A binder at this site must cope with mixed chemistry. The surface, on a TrkA family potassium uptake protein from an Erysipelotrichia bacterium, combines a strand, a loop containing both glycines and phenylalanines, and charged side chains on nearby helices. Polar groups that lose their water on binding need new partners, while nonpolar groups need a close fit.

Target sequence, possibly a single domain of the protein: MSKINTNKLTIIVGCGRLGAELANSISDNNGDVIIIDQNKDSLRRLSFSFGGIATVKDGTDIDVLKEVNIEKAGTVIAVTDDENTNIMIALMAKKYFNVKNVILRVHDNSKQPLYNDTDIHVICPSELTSKAVKEMMGGGK

Starting binder, a nanobody: QVQLQESGGGLVQAGGSLRLSCAASGNTLIPGRMGWYRQAPGKEREFVAAIDLNGGTKYADSVKGRFTISRDNAKNTVYLQMNSLKPEDTAVYYCASLKDKYWGQGTQVTVSS

Here is the predicted structure of the unmutated complex.
């Protein structure tokens, strides 16, 4: 699906390769996006055309999340390099701030009991990649 | 939620200089690409200069070497230093943000011969 609902604010925590790619894409499709990273050097990944908003702050800080207007965000995406940080942000967004669309990146599913009874959308890149490779190896129907 | 306010315009003789400022609301939020545009009476609004979040710049050919765009992210302010001004630089100058979705009210620059 090439269409993303970008009519509402998207908050991305983590400006690594995935976070920056998502931020650039949302901005290029005229979506409203705020991206948070503690390291200002990570912002170099944002393109010249990036028209959203960035902040160099701690994305686990509730006051920072309020400052970026998380209470009115349609989507929160937690994609820092620290899985435990991502889980904390996702749970705060879903359970405390009642954000409807929360996306969480994890390294593996070992901590699934922390979030498996929520409707948080979980992305595990190693699992997705493994599944794709197996299909290319000629996996059966 | 972003409000833009231009200042620094005025009347100047040809060859003179002015520095325009564009202040954005919000203390710790860093807007991405910011730009300056201008519109002379009876003409279409035209691009002047842009600066990205990391300090990368782009200029219209008509102003290269004379105008310099810069930003101070701590103050949420973008500047346009205009040197060697010509009468054809006379226009209302507008600051723009967020892929030109948000515009300031404009500041008049008049360059007399």

Residues are numbered sequentially along each chain, without an antibody numbering scheme. All structures and effects on binding described here come from a prediction model, not from laboratory measurement. Each variant is built on the current lead, initially the starting nanobody, and compared with it.

## Alanine at position 32

Gly32→Ala, in the binder's CDR1, is predicted to be deleterious. Alanine keeps glycine's main-chain hydrogen bonding to target Gly52 and adds a contact with target Phe50. However, the neighboring binder Arg33 loses its backbone bond to Phe50, and binder Thr28 leaves target Lys57. Even a methyl group seems enough to disturb this closely fitted loop.

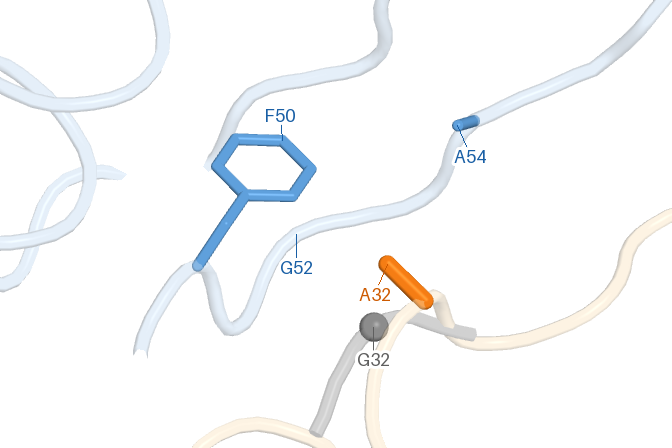
Gly32→Ala near target Phe50, Gly52 and Ala54, with the old residue in gray, the new one in orange and target residues in blue. The close-ups each come from a single predicted structure, whose polar contacts are dashed; the discussion ignores those that don't recur across predictions.

## Leucine at position 101

With Lys101→Leu in CDR3, predicted affinity falls sharply. The lysine forms a salt bridge with target Asp32 and a hydrogen bond to the backbone of target Asn30, and a leucine side chain can do neither. The variant has no reliable modelled placement, but these polar links are the likely loss.

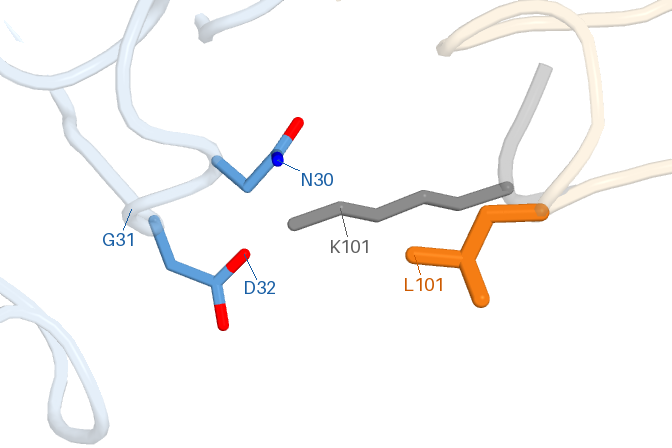
Lys101→Leu, laid onto the earlier design's pose, beside target Asn30, Gly31 and Asp32.

## Arginines at positions 29 and 30

Leu29→Arg/Ile30→Arg gives a much poorer predicted binder. In the lead, Leu29 rests against target Ile53 and Thr55, while Ile30 pairs its backbone with target Ala54. Long, charged side chains plausibly suit this partly nonpolar strand badly. The model cannot place the variant with confidence, and the share of each CDR1 replacement is unknown.

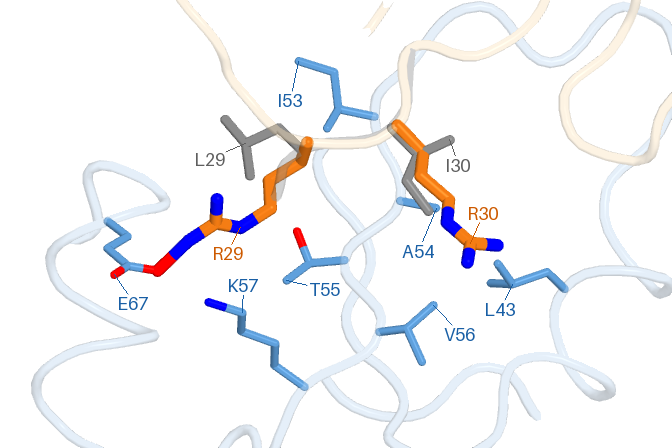
Leu29→Arg/Ile30→Arg with target Ile53, Ala54, Thr55 and Lys57.

## Leucine at position 32

Gly32→Leu comes out far behind in the prediction. Glycine's backbone pairing with target Gly52 gives way to an uncertain binding arrangement. Together with the alanine variant, this suggests a shortage of space where the main chains meet: the larger the side chain, the greater the penalty.

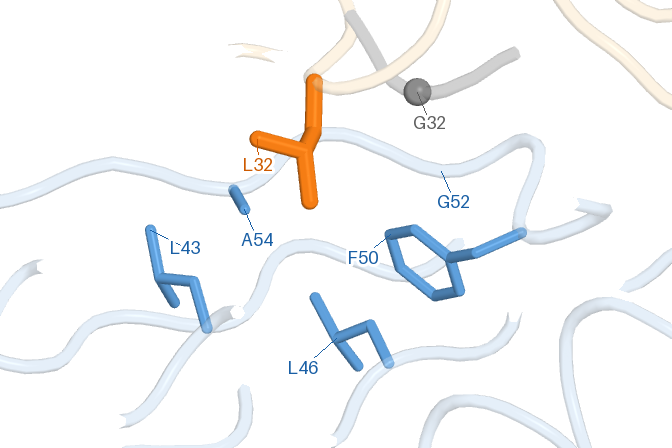
Gly32→Leu among target Leu43, Leu46, Phe50, Gly52 and Ala54.

## New charges at positions 54 and 98

Asn54→Asp/Leu98→Lys is expected to reduce affinity greatly, and yields no dependable complex. In the lead's CDR2, Asn54 hydrogen-bonds to the backbone of target Leu43 and lies against target Arg44, while Leu98 in CDR3 covers target Gly52. Aspartate lacks asparagine's hydrogen-bond donor, and lysine could be costly to bury. Either might be responsible.

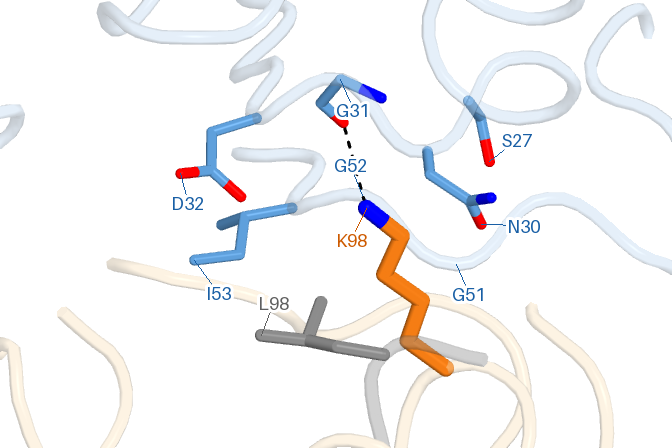
The Leu98→Lys replacement near target Gly51, Gly52 and Ile53.

## Positions 54 and 57

The CDR2 pair Asn54→Tyr/Thr57→Val is predicted to be strongly deleterious. Binder Thr57 only grazes target Phe48, so suspicion falls on exchanging the hydrogen-bonding amide of Asn54 for a bulky ring. That remains an inference, since both change together and the variant's position on the target is unresolved.

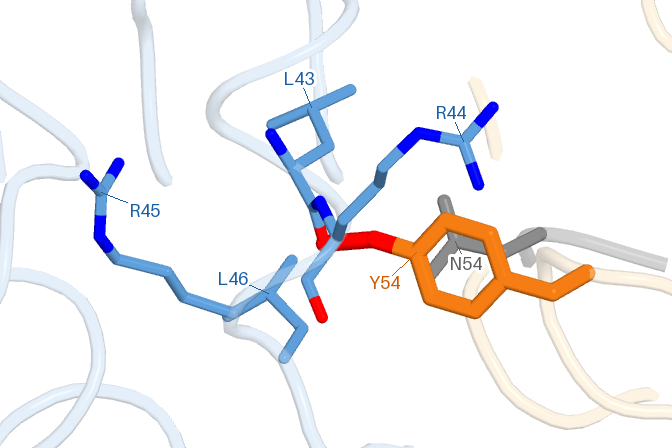
The Asn54→Tyr replacement beside target Leu43, Arg44, Arg45 and Leu46.

## Isoleucine at position 53

Predicted affinity rises with Leu53→Ile, and this variant becomes the current lead. The CDR2 side chain shifts its packing from target Leu43 to target Leu46, while binder Lys99 stops leaning on target Ser27. The two residues are isomers of similar hydrophobicity, so the gain probably reflects shape, with branching nearer the backbone fitting this nonpolar patch better.

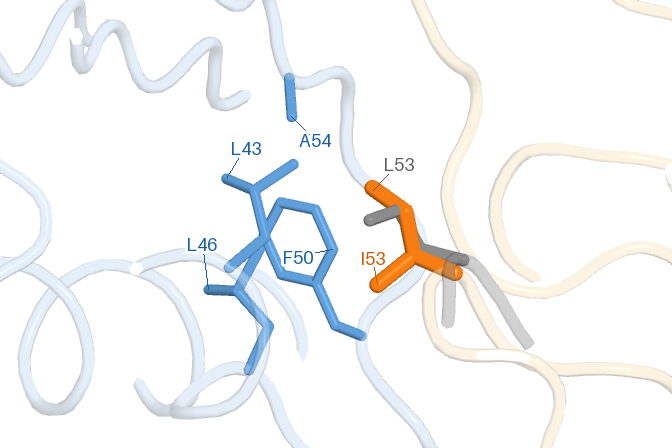
Leu53→Ile with target Leu43, Leu46, Phe50 and Ala54.

## Serine at position 28

Thr28→Ser is predicted to be about neutral, so the lead keeps threonine. Both residues hydrogen-bond to target Glu67 and, through their backbone, to target Thr55. Elsewhere, binder Ala50 loses contact with target Phe48 at no evident cost. Threonine's methyl group appears to contribute little.

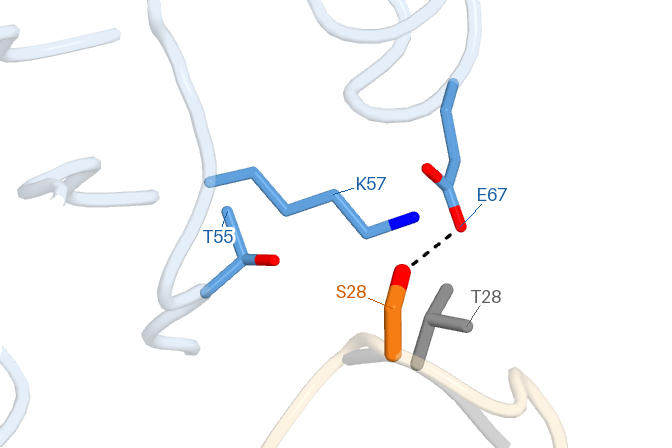
Thr28→Ser near target Thr55, Lys57 and Glu67.

## Tryptophan at position 58

Lys58→Trp, at the end of CDR2, comes out behind in the prediction. Both side chains lie against target Phe48. Binder Ile53 and Leu98 gain contacts with target Phe50 and Ile53, respectively, but binder Ala50 leaves Phe48, and binder Lys99 loses its salt bridge to target Asp28. The large ring may shift the nanobody enough to trade a useful charge pair for less valuable packing.

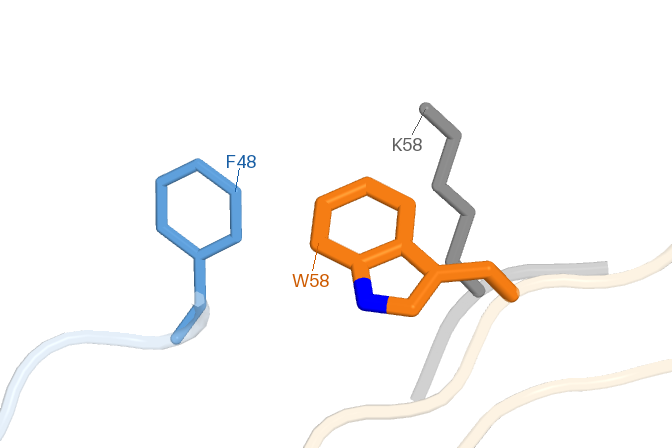
Lys58→Trp beside target Phe48.

## Serine at position 54

Asn54→Ser makes a poorer predicted binder. Serine retains the hydrogen bond to the target Leu43 backbone and the packing on Arg44, and it adds a bond to the Arg44 backbone. Binder Leu98 also gains contact with target Gly51. These contacts do not explain the decline, but this isolated replacement does show a predicted preference for asparagine over serine.

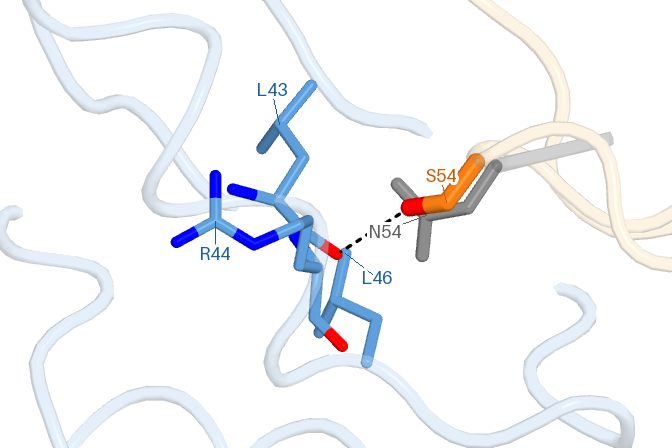
Asn54→Ser with target Leu43, Arg44 and Leu46.

## Positions 33 and 98

Arg33→Leu/Leu98→Gly is expected to enhance affinity, and both replacements enter the current lead. Leu33 keeps arginine's packing on target Phe48 and its backbone bond to Phe50, now without a charge beside the aromatic ring. Gly98 gives up the contact with target Gly52 and just brushes Gly51, and binder Ala50 loses touch with Phe48. A lower cost of shedding water at 33 or less crowding at 98 could account for the gain, but the two are not separated.

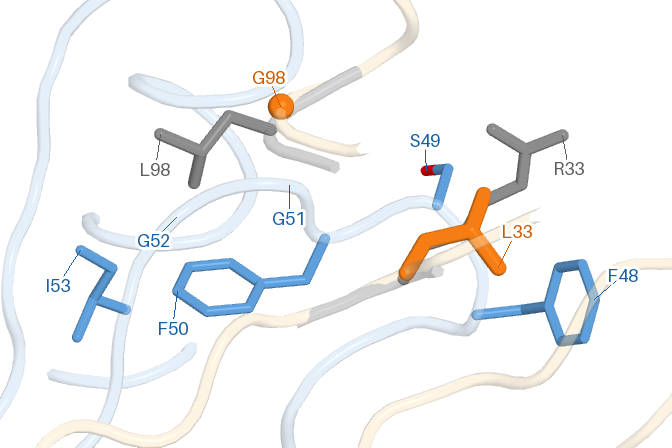
Arg33→Leu/Leu98→Gly along the target segment from Phe48 to Ile53.

## Positions 30 and 54

For Ile30→Ser/Asn54→Phe, predicted affinity falls steeply. Ser30 loses both the packing and the backbone pairing with target Ala54, and hardly reaches target Ile53. Phe54 lies against target Lys40, Leu43 and Arg44 but forfeits the hydrogen bond to Leu43. Binder Thr28 also detaches from target Thr55 and Lys57, and binder Ile53 from target Leu46. New contacts with target Val68, Ser49 and Phe48 apparently cannot make up for a loosened strand pairing, whichever replacement causes it.

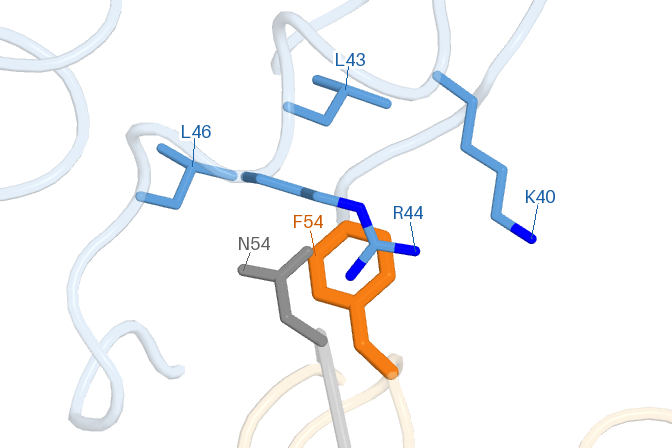
The Asn54→Phe replacement among target Lys40, Leu43, Arg44 and Leu46.

## Positions 28 and 52

Thr28→Tyr/Asp52→Ser comes out ahead in the prediction and is carried forward as the current lead. Tyr28 preserves the backbone bond to target Thr55 and the packing on target Lys57. Ser52, in CDR2, touches target Phe48 as aspartate did, and binder Asn54 gains a hydrogen bond to the target Leu46 backbone. Tyrosine may offer a broader surface to the lysine's hydrocarbon chain, or removing a charge beside Phe48 may help. Neither replacement can be credited alone.

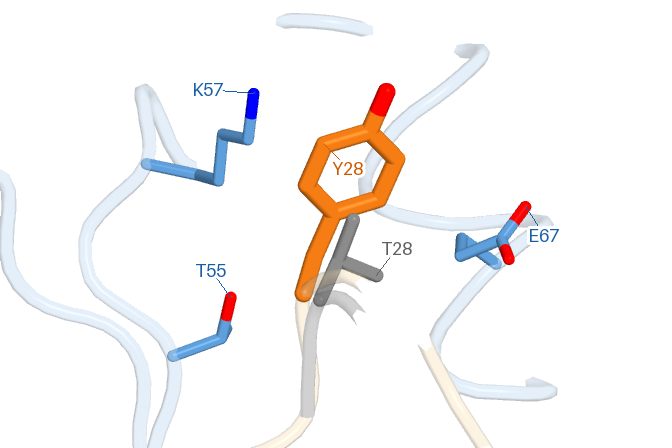
The Thr28→Tyr replacement near target Thr55, Lys57 and Glu67.

## Positions 28 and 102

Tyr28→Asp/Tyr102→Gly is predicted to be deleterious. Binder Asp28 keeps tyrosine's contacts and adds a salt bridge to target Lys57, but it also sits close to the like charge of target Glu67. Position 102 makes no consistent target contact with either residue, yet its neighbor Lys101 loses the hydrogen bond to target Asn30. Repulsion at 28, a more flexible CDR3, or both may outweigh the new charge pair.

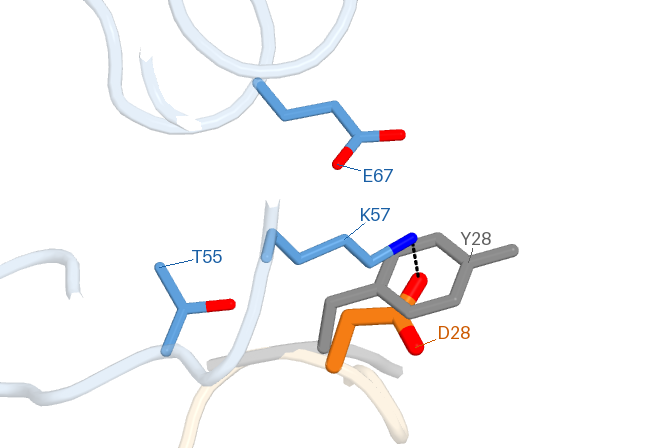
The Tyr28→Asp replacement with target Thr55, Lys57 and Glu67.

## Positions 53 and 99

Ile53→Pro/Lys99→Phe is a far poorer predicted binder, for which the model finds no convincing fit. In the lead, Ile53 packs against target Leu46, while Lys99 pairs with target Asp28 and touches Gly51. Proline could distort CDR2, and phenylalanine cannot form the salt bridge, so either may do the damage.

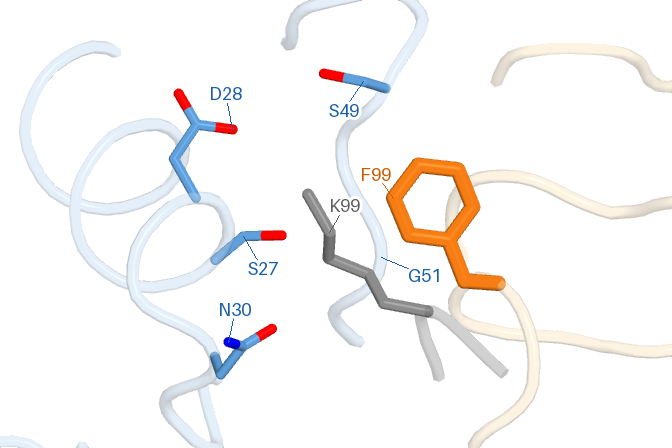
The Lys99→Phe replacement near target Ser27, Asp28, Asn30, Ser49 and Gly51.

## What this target wants

The best design overall carries Thr28→Tyr/Arg33→Leu/Asp52→Ser/Leu53→Ile/Leu98→Gly. It is a far better predicted binder than the starting nanobody, and its interface is modelled with confidence.

Final sequence: QVQLQESGGGLVQAGGSLRLSCAASGNYLIPGLMGWYRQAPGKEREFVAAISINGGTKYADSVKGRFTISRDNAKNTVYLQMNSLKPEDTAVYYCASGKDKYWGQGTQVTVSS

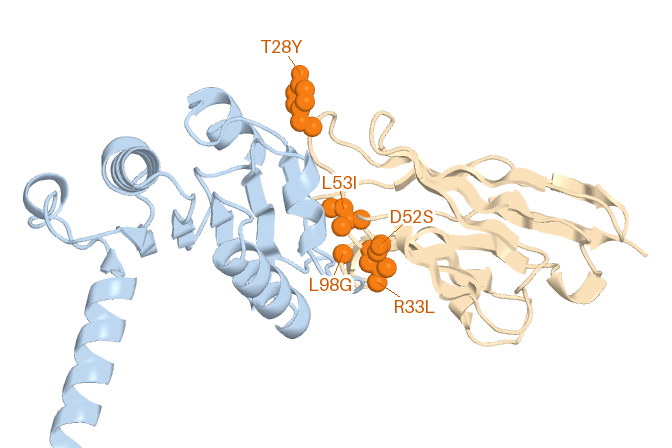
The whole final complex, with the target in pale blue, the binder in pale orange and side chains that differ from the start as orange spheres.

The predictions favor a CDR1 that lies backbone to backbone with the target, binder positions 30, 32 and 33 pairing with target Ala54, Gly52 and Phe50. Glycine suits position 32 best among the residues tried, and nonpolar Leu29 and Ile30 are worth keeping. Position 28 accepts a small hydroxyl side chain or tyrosine beside target Lys57.

Around target Phe48 and Leu46, the favored combination is binder Leu33, Ser52, Ile53 and Lys58, with Asn54 bonding to the nearby target backbone. In CDR3, binder Lys99 and Lys101 supply positive charge for target Asp28 and Asp32, while position 98 needs no side chain. Support for Ile53 and Lys101 comes from single replacements, whereas Tyr28, Leu33, Ser52 and Gly98 are favored only as members of pairs.

The predictions argue against added bulk at 32 or 58 and against leucine in place of Lys101. Less directly, they discourage arginines along the target strand, an acid near target Glu67 and loss of Lys99. Every variant that replaces Asn54 also falls behind. Extra contacts alone do not raise predicted affinity here, especially when they come at the expense of backbone pairing or the CDR3 salt bridges.